A tryptophan lies on the β-sheet face of bacterial cold shock protein 1, in an aromatic patch it shares with a tyrosine and two phenylalanines. This protein is our target, and the binder is a helical miniprotein of 86 residues.

Target sequence: MKGKVKWFNKNKGYGFIITEDNKEYFVHWKSIVTNSPRELKVLEQDELVTFDLMETDKGIQAINIIRVNP

Starting binder: SEELKEEIEAAEDFLERVKRGDASKEQVIAFARMPFDSPKVRKLTKIYEKRLKKLEDPEAIKQLAIEYLEKIIAILREELEEEENQ

The predicted pose of the binder on its target:
């Protein structure tokens, strides 16, 4: 899926992405894919990302969040 | 646990955003769908999500979101304290 970062709090490691249908999804920093373990798992406001949705009995979460142009 | 601490910090930060009017109804619902490990939080969340979805008045939504977040923060803090005392 494609989305845009609404905002991301770098200090608390969470934020939201919005899709073309105006749905918003919670982002946890652990779900951000980086090129190395030393790279910070953070996002920038208005940045384009791709991601998958994982549906569980506990809820829906965004996973495999990849920055399009880091 | 590290997960509880992170959930509390995120919830506290998000509560402040809600109080100052920087959170949408959609963001509150998206936050509520986070996979909380606490069964108490998940049970409370189901009740509040249903109530939030029915509201259209922004002030009612804001007040209900504040109430929800304060309650889950209290639950999570109590569970963290229990964890650390074992």

At the start, the binder's first two helices cover the target's W7, Y14, F16 and F26, while the loop after helix 2 reaches the target's K58 and Q61. Every verdict on binding here is a prediction, and the structures too are computed rather than measured. Each step is made on, and compared with, the best design so far, called the current lead.

## Step 1: V41→A

How does V41→A alter the interaction? It is predicted to weaken greatly. Neither side chain at this helix 3 position holds a contact with the target, so the interface offers no explanation. Perhaps valine supports the binder's own fold.

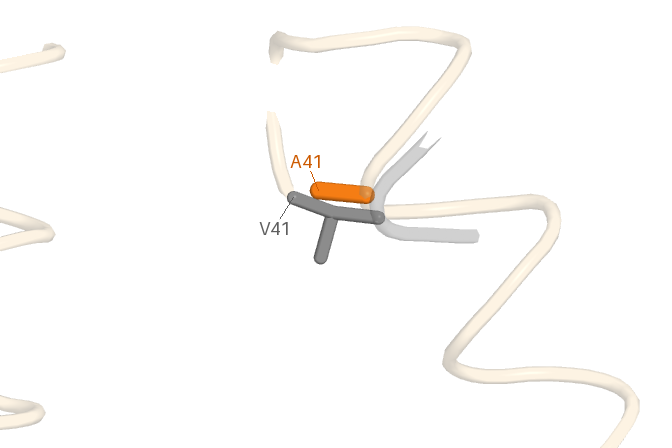
V41→A, with no target residue near enough to draw; close-ups show old side chains in gray, new ones in orange and target residues in blue. Each close-up shows one of several predicted models, with close polar atoms joined by dashes; the text counts only contacts that most of the models share.

## Step 2: R17→F

Does R17→F make a better or a worse binder? A far worse one, by prediction. In helix 1, arginine rests against the target's W7, whereas the variant cannot be placed reliably. A rigid ring may fit poorly here, even beside another aromatic.

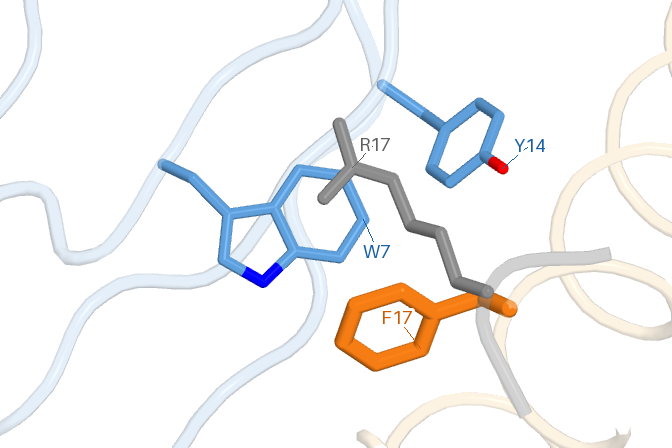
R17→F beside the target's W7 and Y14.

## Step 3: D13→L/R17→E/F36→A/R42→W

Would D13→L/R17→E/F36→A/R42→W be an upgrade? No, a large predicted downgrade, with no dependable pose. Leucine cannot make the hydrogen bonds that the binder's D13 forms with the target's N9 and Y14, though any of the four changes could contribute.

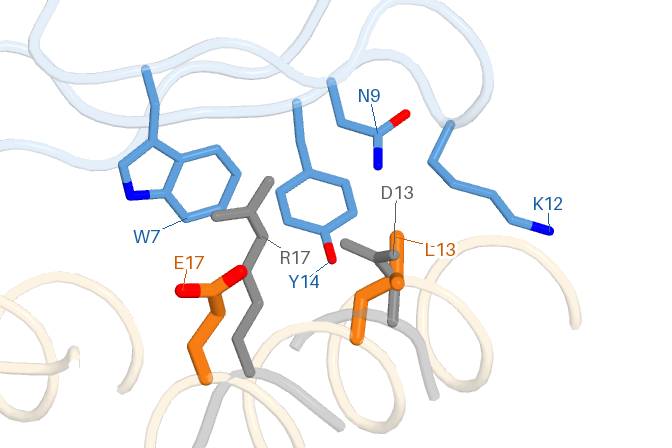
D13→L/R17→E near the target's W7, N9, K12 and Y14.

## Step 4: F36→W

What does F36→W do to the interaction? It enhances predicted binding, and the variant becomes the current lead. This loop phenylalanine only grazes the target's K58, and tryptophan has no lasting contact. The binder's F31 newly meets the target's Y14, but the contacts leave the gain largely unexplained.

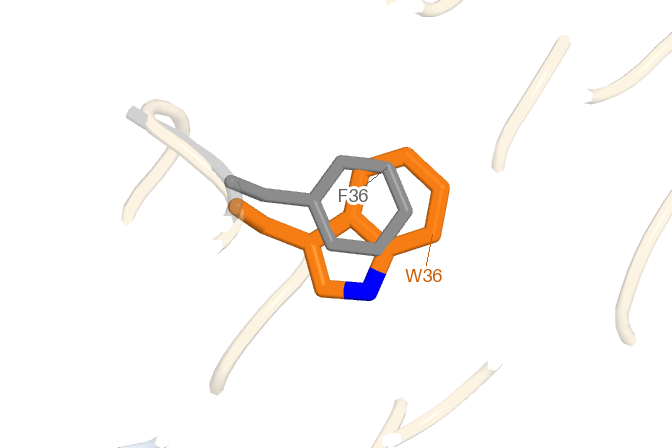
F36→W, with no target residue close enough to show.

## Step 5: D13→Y

Is the binder better or worse with D13→Y? It is predicted to be far worse. The helix 1 aspartate hydrogen-bonds to the target's N9 and Y14 and lies against its K12. Tyrosine leaves no trustworthy pose, suggesting that this spot suits a short hydrogen-bond acceptor.

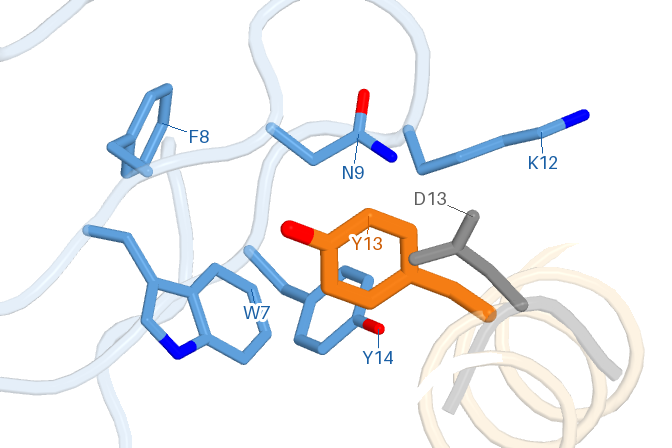
D13→Y laid onto the earlier pose, near the target's W7, N9, K12 and Y14.

## Step 6: A10→I

Suppose we swap in A10→I: is that an upgrade? Yes, a predicted upgrade, and it is carried forward. From helix 1, alanine reaches only the target's Y14, while isoleucine spans Y14 and F26, probably filling a hydrophobic gap. The binder's E6 also gains a hydrogen bond to the target's W29, although its F31 leaves the target's Y14.

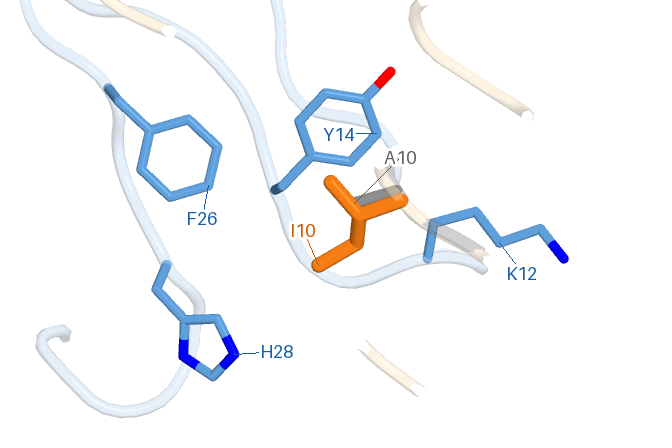
A10→I among the target's K12, Y14, F26 and H28.

## Step 7: E6→R/I10→M/F14→M/D37→R

How does the interaction respond to E6→R/I10→M/F14→M/D37→R? It is diminished in the model. The arginines give up hydrogen bonds to the target's H28 and W29 and a salt bridge to its K58. The binder's M10 keeps its aromatic neighbours, but M14 stops packing against the target's W7 and Y14. No single loss can be blamed.

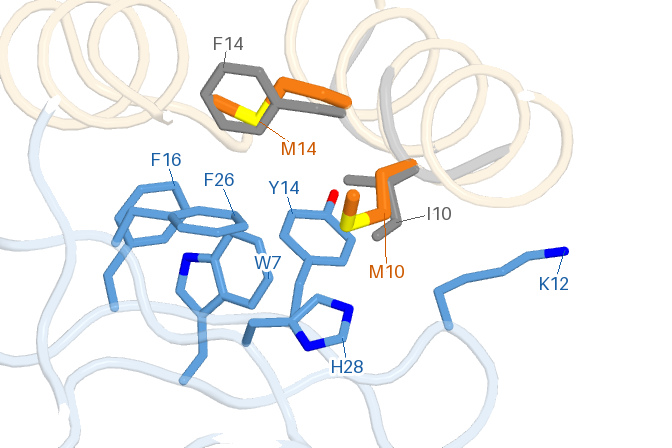
I10→M/F14→M with the target's W7, Y14, F16, F26 and H28.

## Step 8: P35→M

Does P35→M give a better or a worse binder? Neither: predicted binding stays comparable, and the current lead stands. The loop proline touches the target's K58 and Q61, while methionine reaches its M54, T56, G59 and Q61. A wider footprint need not bring a gain.

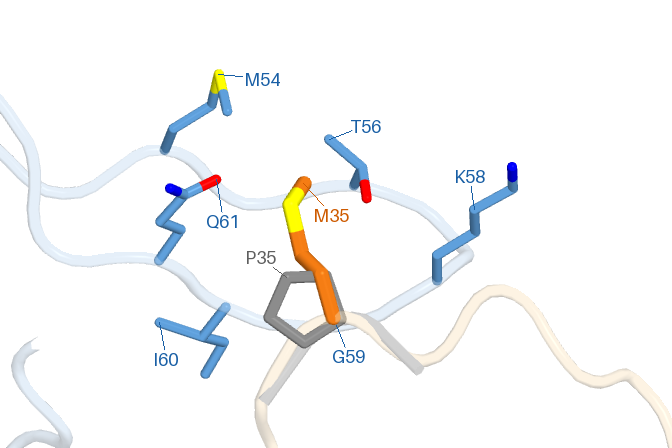
P35→M near the target's M54, T56, K58, G59 and Q61.

## Step 9: R42→K

Would R42→K be an upgrade? No, the prediction is more of a wash. In helix 3, arginine lies against the target's K58, which lysine hardly reaches. Both are positive, so lost packing may be offset by less repulsion.

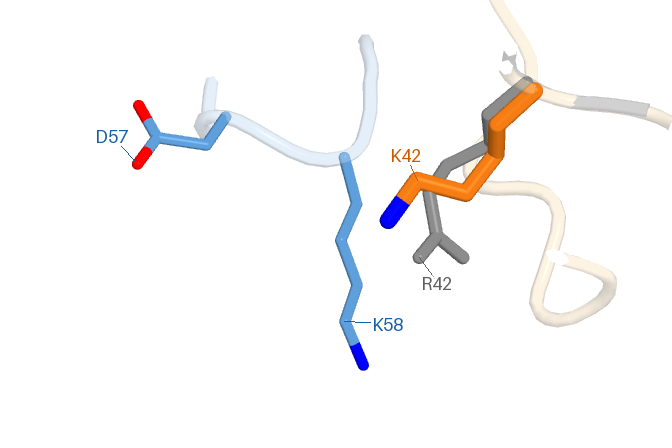
R42→K beside the target's D57 and K58.

## Step 10: E7→Q

How does E7→Q affect the interaction? It leaves predicted binding essentially unaltered. Neither residue at this helix 1 position steadily engages the target, so the charge probably matters little.

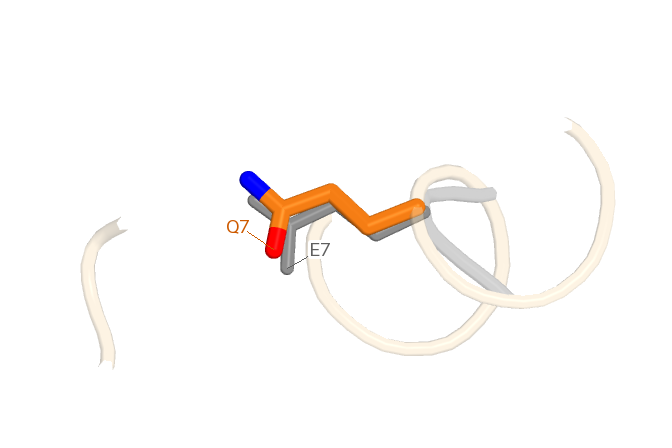
E7→Q, with no target residue within drawing range.

## Step 11: E26→S/R33→E/M34→S/P35→M

Is the binder better or worse after E26→S/R33→E/M34→S/P35→M? Better, by prediction, and all four changes enter the current lead. The binder's M35 lies along the target's T56 and K58 through Q61. New backbone-to-backbone hydrogen bonds join M35 to the target's I60 and W36 to the target's K58.

The binder's S26, E33 and S34 keep their predecessors' contacts with the target's E24, I60 and F26, respectively. Removing an acid beside the target's E24 may help, as may closer backbone pairing. No change earns the credit alone, and P35→M by itself made little difference.

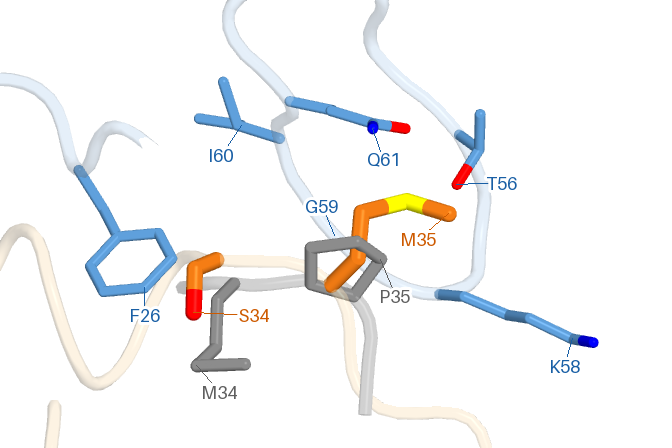
M34→S/P35→M with the target's F26, T56, K58, I60 and Q61.

## Step 12: I10→A/S26→E/Q27→A/E33→R

Suppose we try I10→A/S26→E/Q27→A/E33→R: an upgrade? No, a steep predicted downgrade. The binder's A10 no longer reaches the target's F26, and A27 in helix 2 lacks glutamine's hydrogen bonds to the target's W7 and E24. Binder positions 26 and 33 also let go of the target's E24 and I60, so the damage may be spread widely.

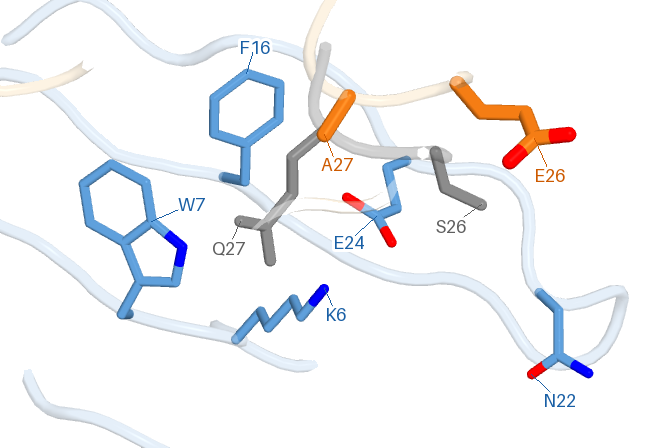
S26→E/Q27→A near the target's W7, F16, N22 and E24.

## Step 13: I10→Y

What happens to the interaction with I10→Y? It is predicted to fall sharply. Tyrosine abandons the target's Y14 and F26 for its N11, K12, G13 and W29, and hydrogen-bonds to its K41 backbone. The binder's F14, E33 and M35 lose contacts too, suggesting that the ring is too large and displaces the binder.

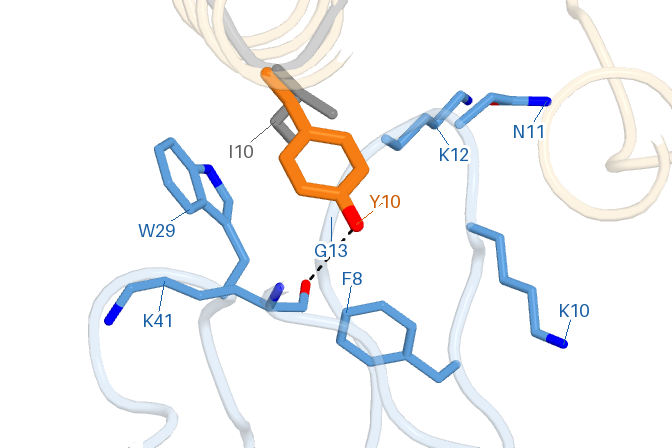
I10→Y, with the old binder laid onto the new pose, near the target's N11, K12, G13, W29 and K41.

## Step 14: M35→S

Does M35→S make the binder better or worse? Neither: it is predicted to be comparable, and methionine stays. Serine sheds most of the packing but still touches the target's Q61 and keeps the backbone bond to its I60. That bond may matter more than side-chain bulk.

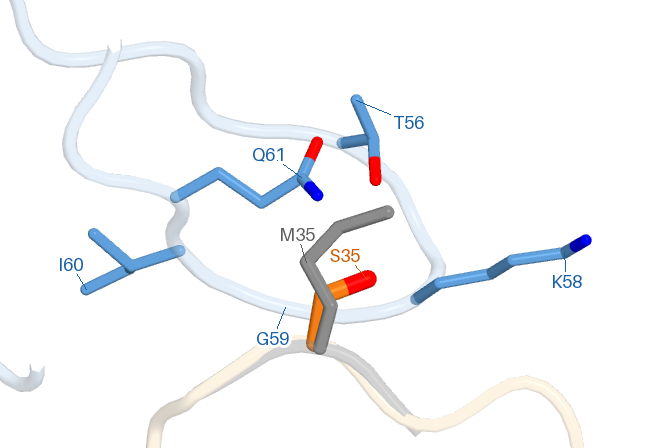
M35→S beside the target's T56, K58, I60 and Q61.

## Step 15: S26→N

Is S26→N an upgrade? No, the computed result is about even. Both helix 2 residues touch the target's E24, and asparagine adds a hydrogen bond to its N22 backbone. Such a bond may simply replace one with water.

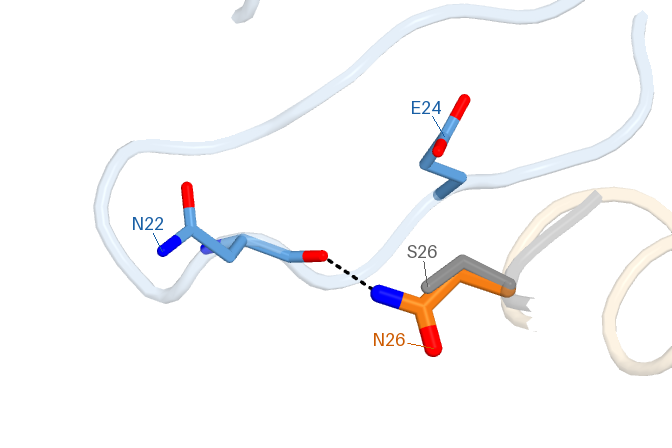
S26→N with the target's N22 and E24.

## Step 16: R17→V

How does R17→V alter the interaction? Hardly at all in the prediction, so arginine remains. Valine preserves the packing against the target's W7. The positive charge thus seems dispensable, and an aliphatic surface appears to serve where phenylalanine's ring did not.

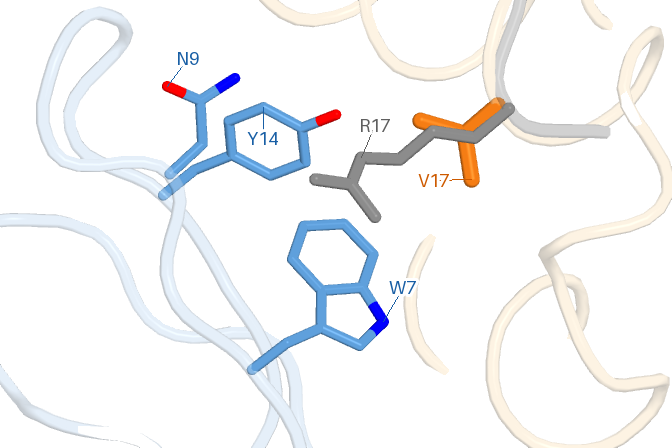
R17→V near the target's W7, N9 and Y14.

## Step 17: E33→Y

Will E33→Y yield a better or a worse binder? A worse one, as modelled. At the end of helix 2, glutamate pairs its backbone with the target's I60, which tyrosine only brushes. The backbone bond from the binder's W36 to the target's K58 also disappears, so the ring may disturb the neighbouring loop.

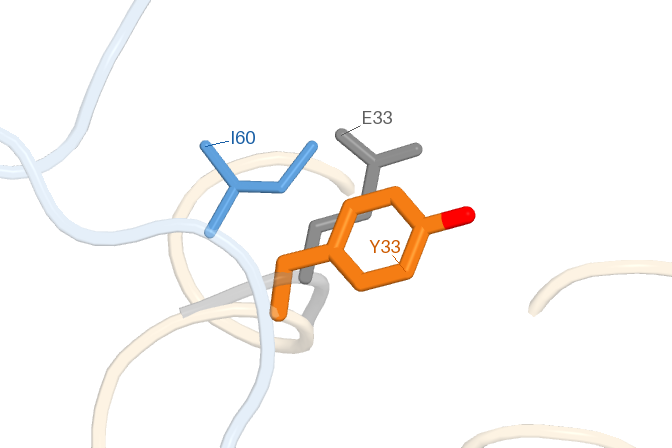
E33→Y beside the target's I60.

## Step 18: E6→D/M35→H/W36→Q/D37→W

Would E6→D/M35→H/W36→Q/D37→W count as an upgrade? No, a predicted downgrade. The binder's shorter D6 misses the target's H28 and W29, H35 trades its contacts around the target's I60 for F26, and W37 cannot form the salt bridge to the target's K58. New hydrogen bonds from the binder's S34 to the target's I60 and Q61 apparently fail to compensate.

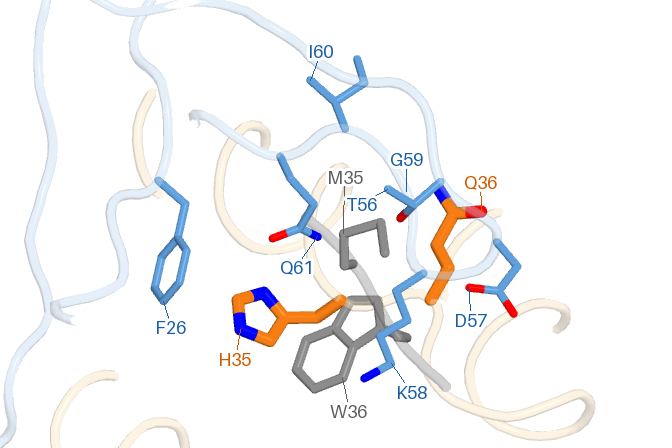
M35→H/W36→Q near the target's F26, K58, I60 and Q61.

## Step 19: I10→A/S26→K/E33→R/M35→P

What does I10→A/S26→K/E33→R/M35→P do to the interaction? It greatly diminishes predicted binding. The binder's A10 loses the target's F26, P35 has no backbone NH to offer the target's I60, and E6 releases the target's H28 and W29. The binder's R33 keeps its backbone bond and K26 gains one to the target's N22 through its side chain, but the separate effects cannot be untangled.

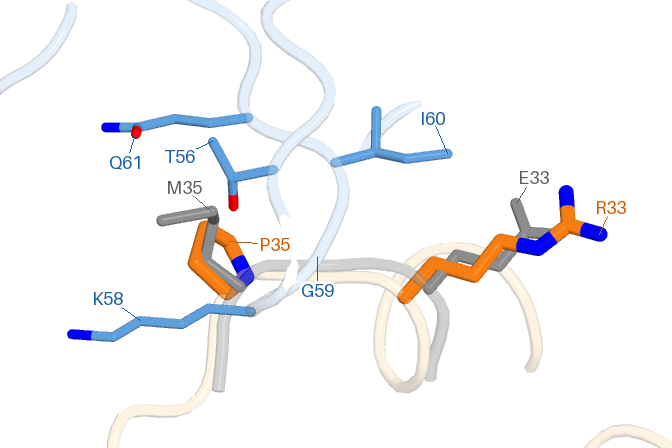
E33→R/M35→P with the target's T56, K58, G59, I60 and Q61.

## What the target asks of a binder

The best design is that of step 11, carrying A10→I/E26→S/R33→E/M34→S/P35→M/F36→W. It is predicted to bind far better than the start, with a confidently modelled interface.

Final binder: SEELKEEIEIAEDFLERVKRGDASKSQVIAFAESMWDSPKVRKLTKIYEKRLKKLEDPEAIKQLAIEYLEKIIAILREELEEEENQ

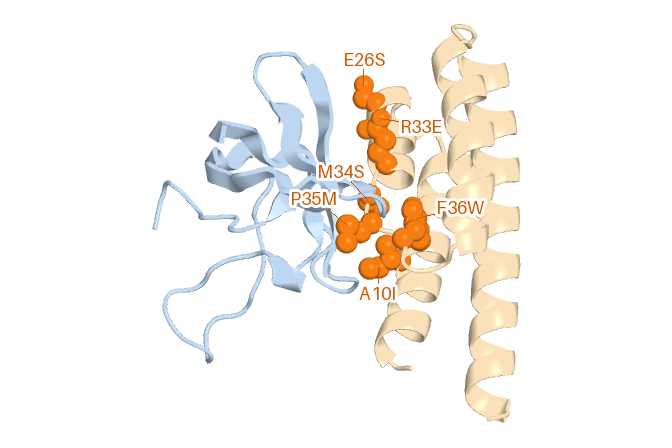
The final complex, with the target in pale blue, the binder in pale orange and side chains that differ from the start as orange spheres.

The predictions favor hydrophobic cover for the target's aromatic patch, supplied by the binder's I10, F14, A30 and F31. Size appears to matter at position 10, where isoleucine outperforms both alanine and tyrosine.

Around that core, they favor polar side chains that reach their partners: D13 for the target's N9 and Y14, E6 for its H28 and W29, Q27 for its W7 and E24, and D37 for its K58. Of these, only D13 is changed alone, so the others are less certain.

They also favor backbone pairing of the binder's E33, M35 and W36 with the target's I60 and K58. Serine serves about as well at 35, and tryptophan beats phenylalanine at 36 for unclear reasons. Binder positions 7, 26 and 42 tolerate similar polar residues, and 17 accepts valine. The changes to avoid, by prediction, are tyrosine at 10, 13 or 33, phenylalanine at 17, and trimming V41 to alanine, even though it has no steady contact with the target.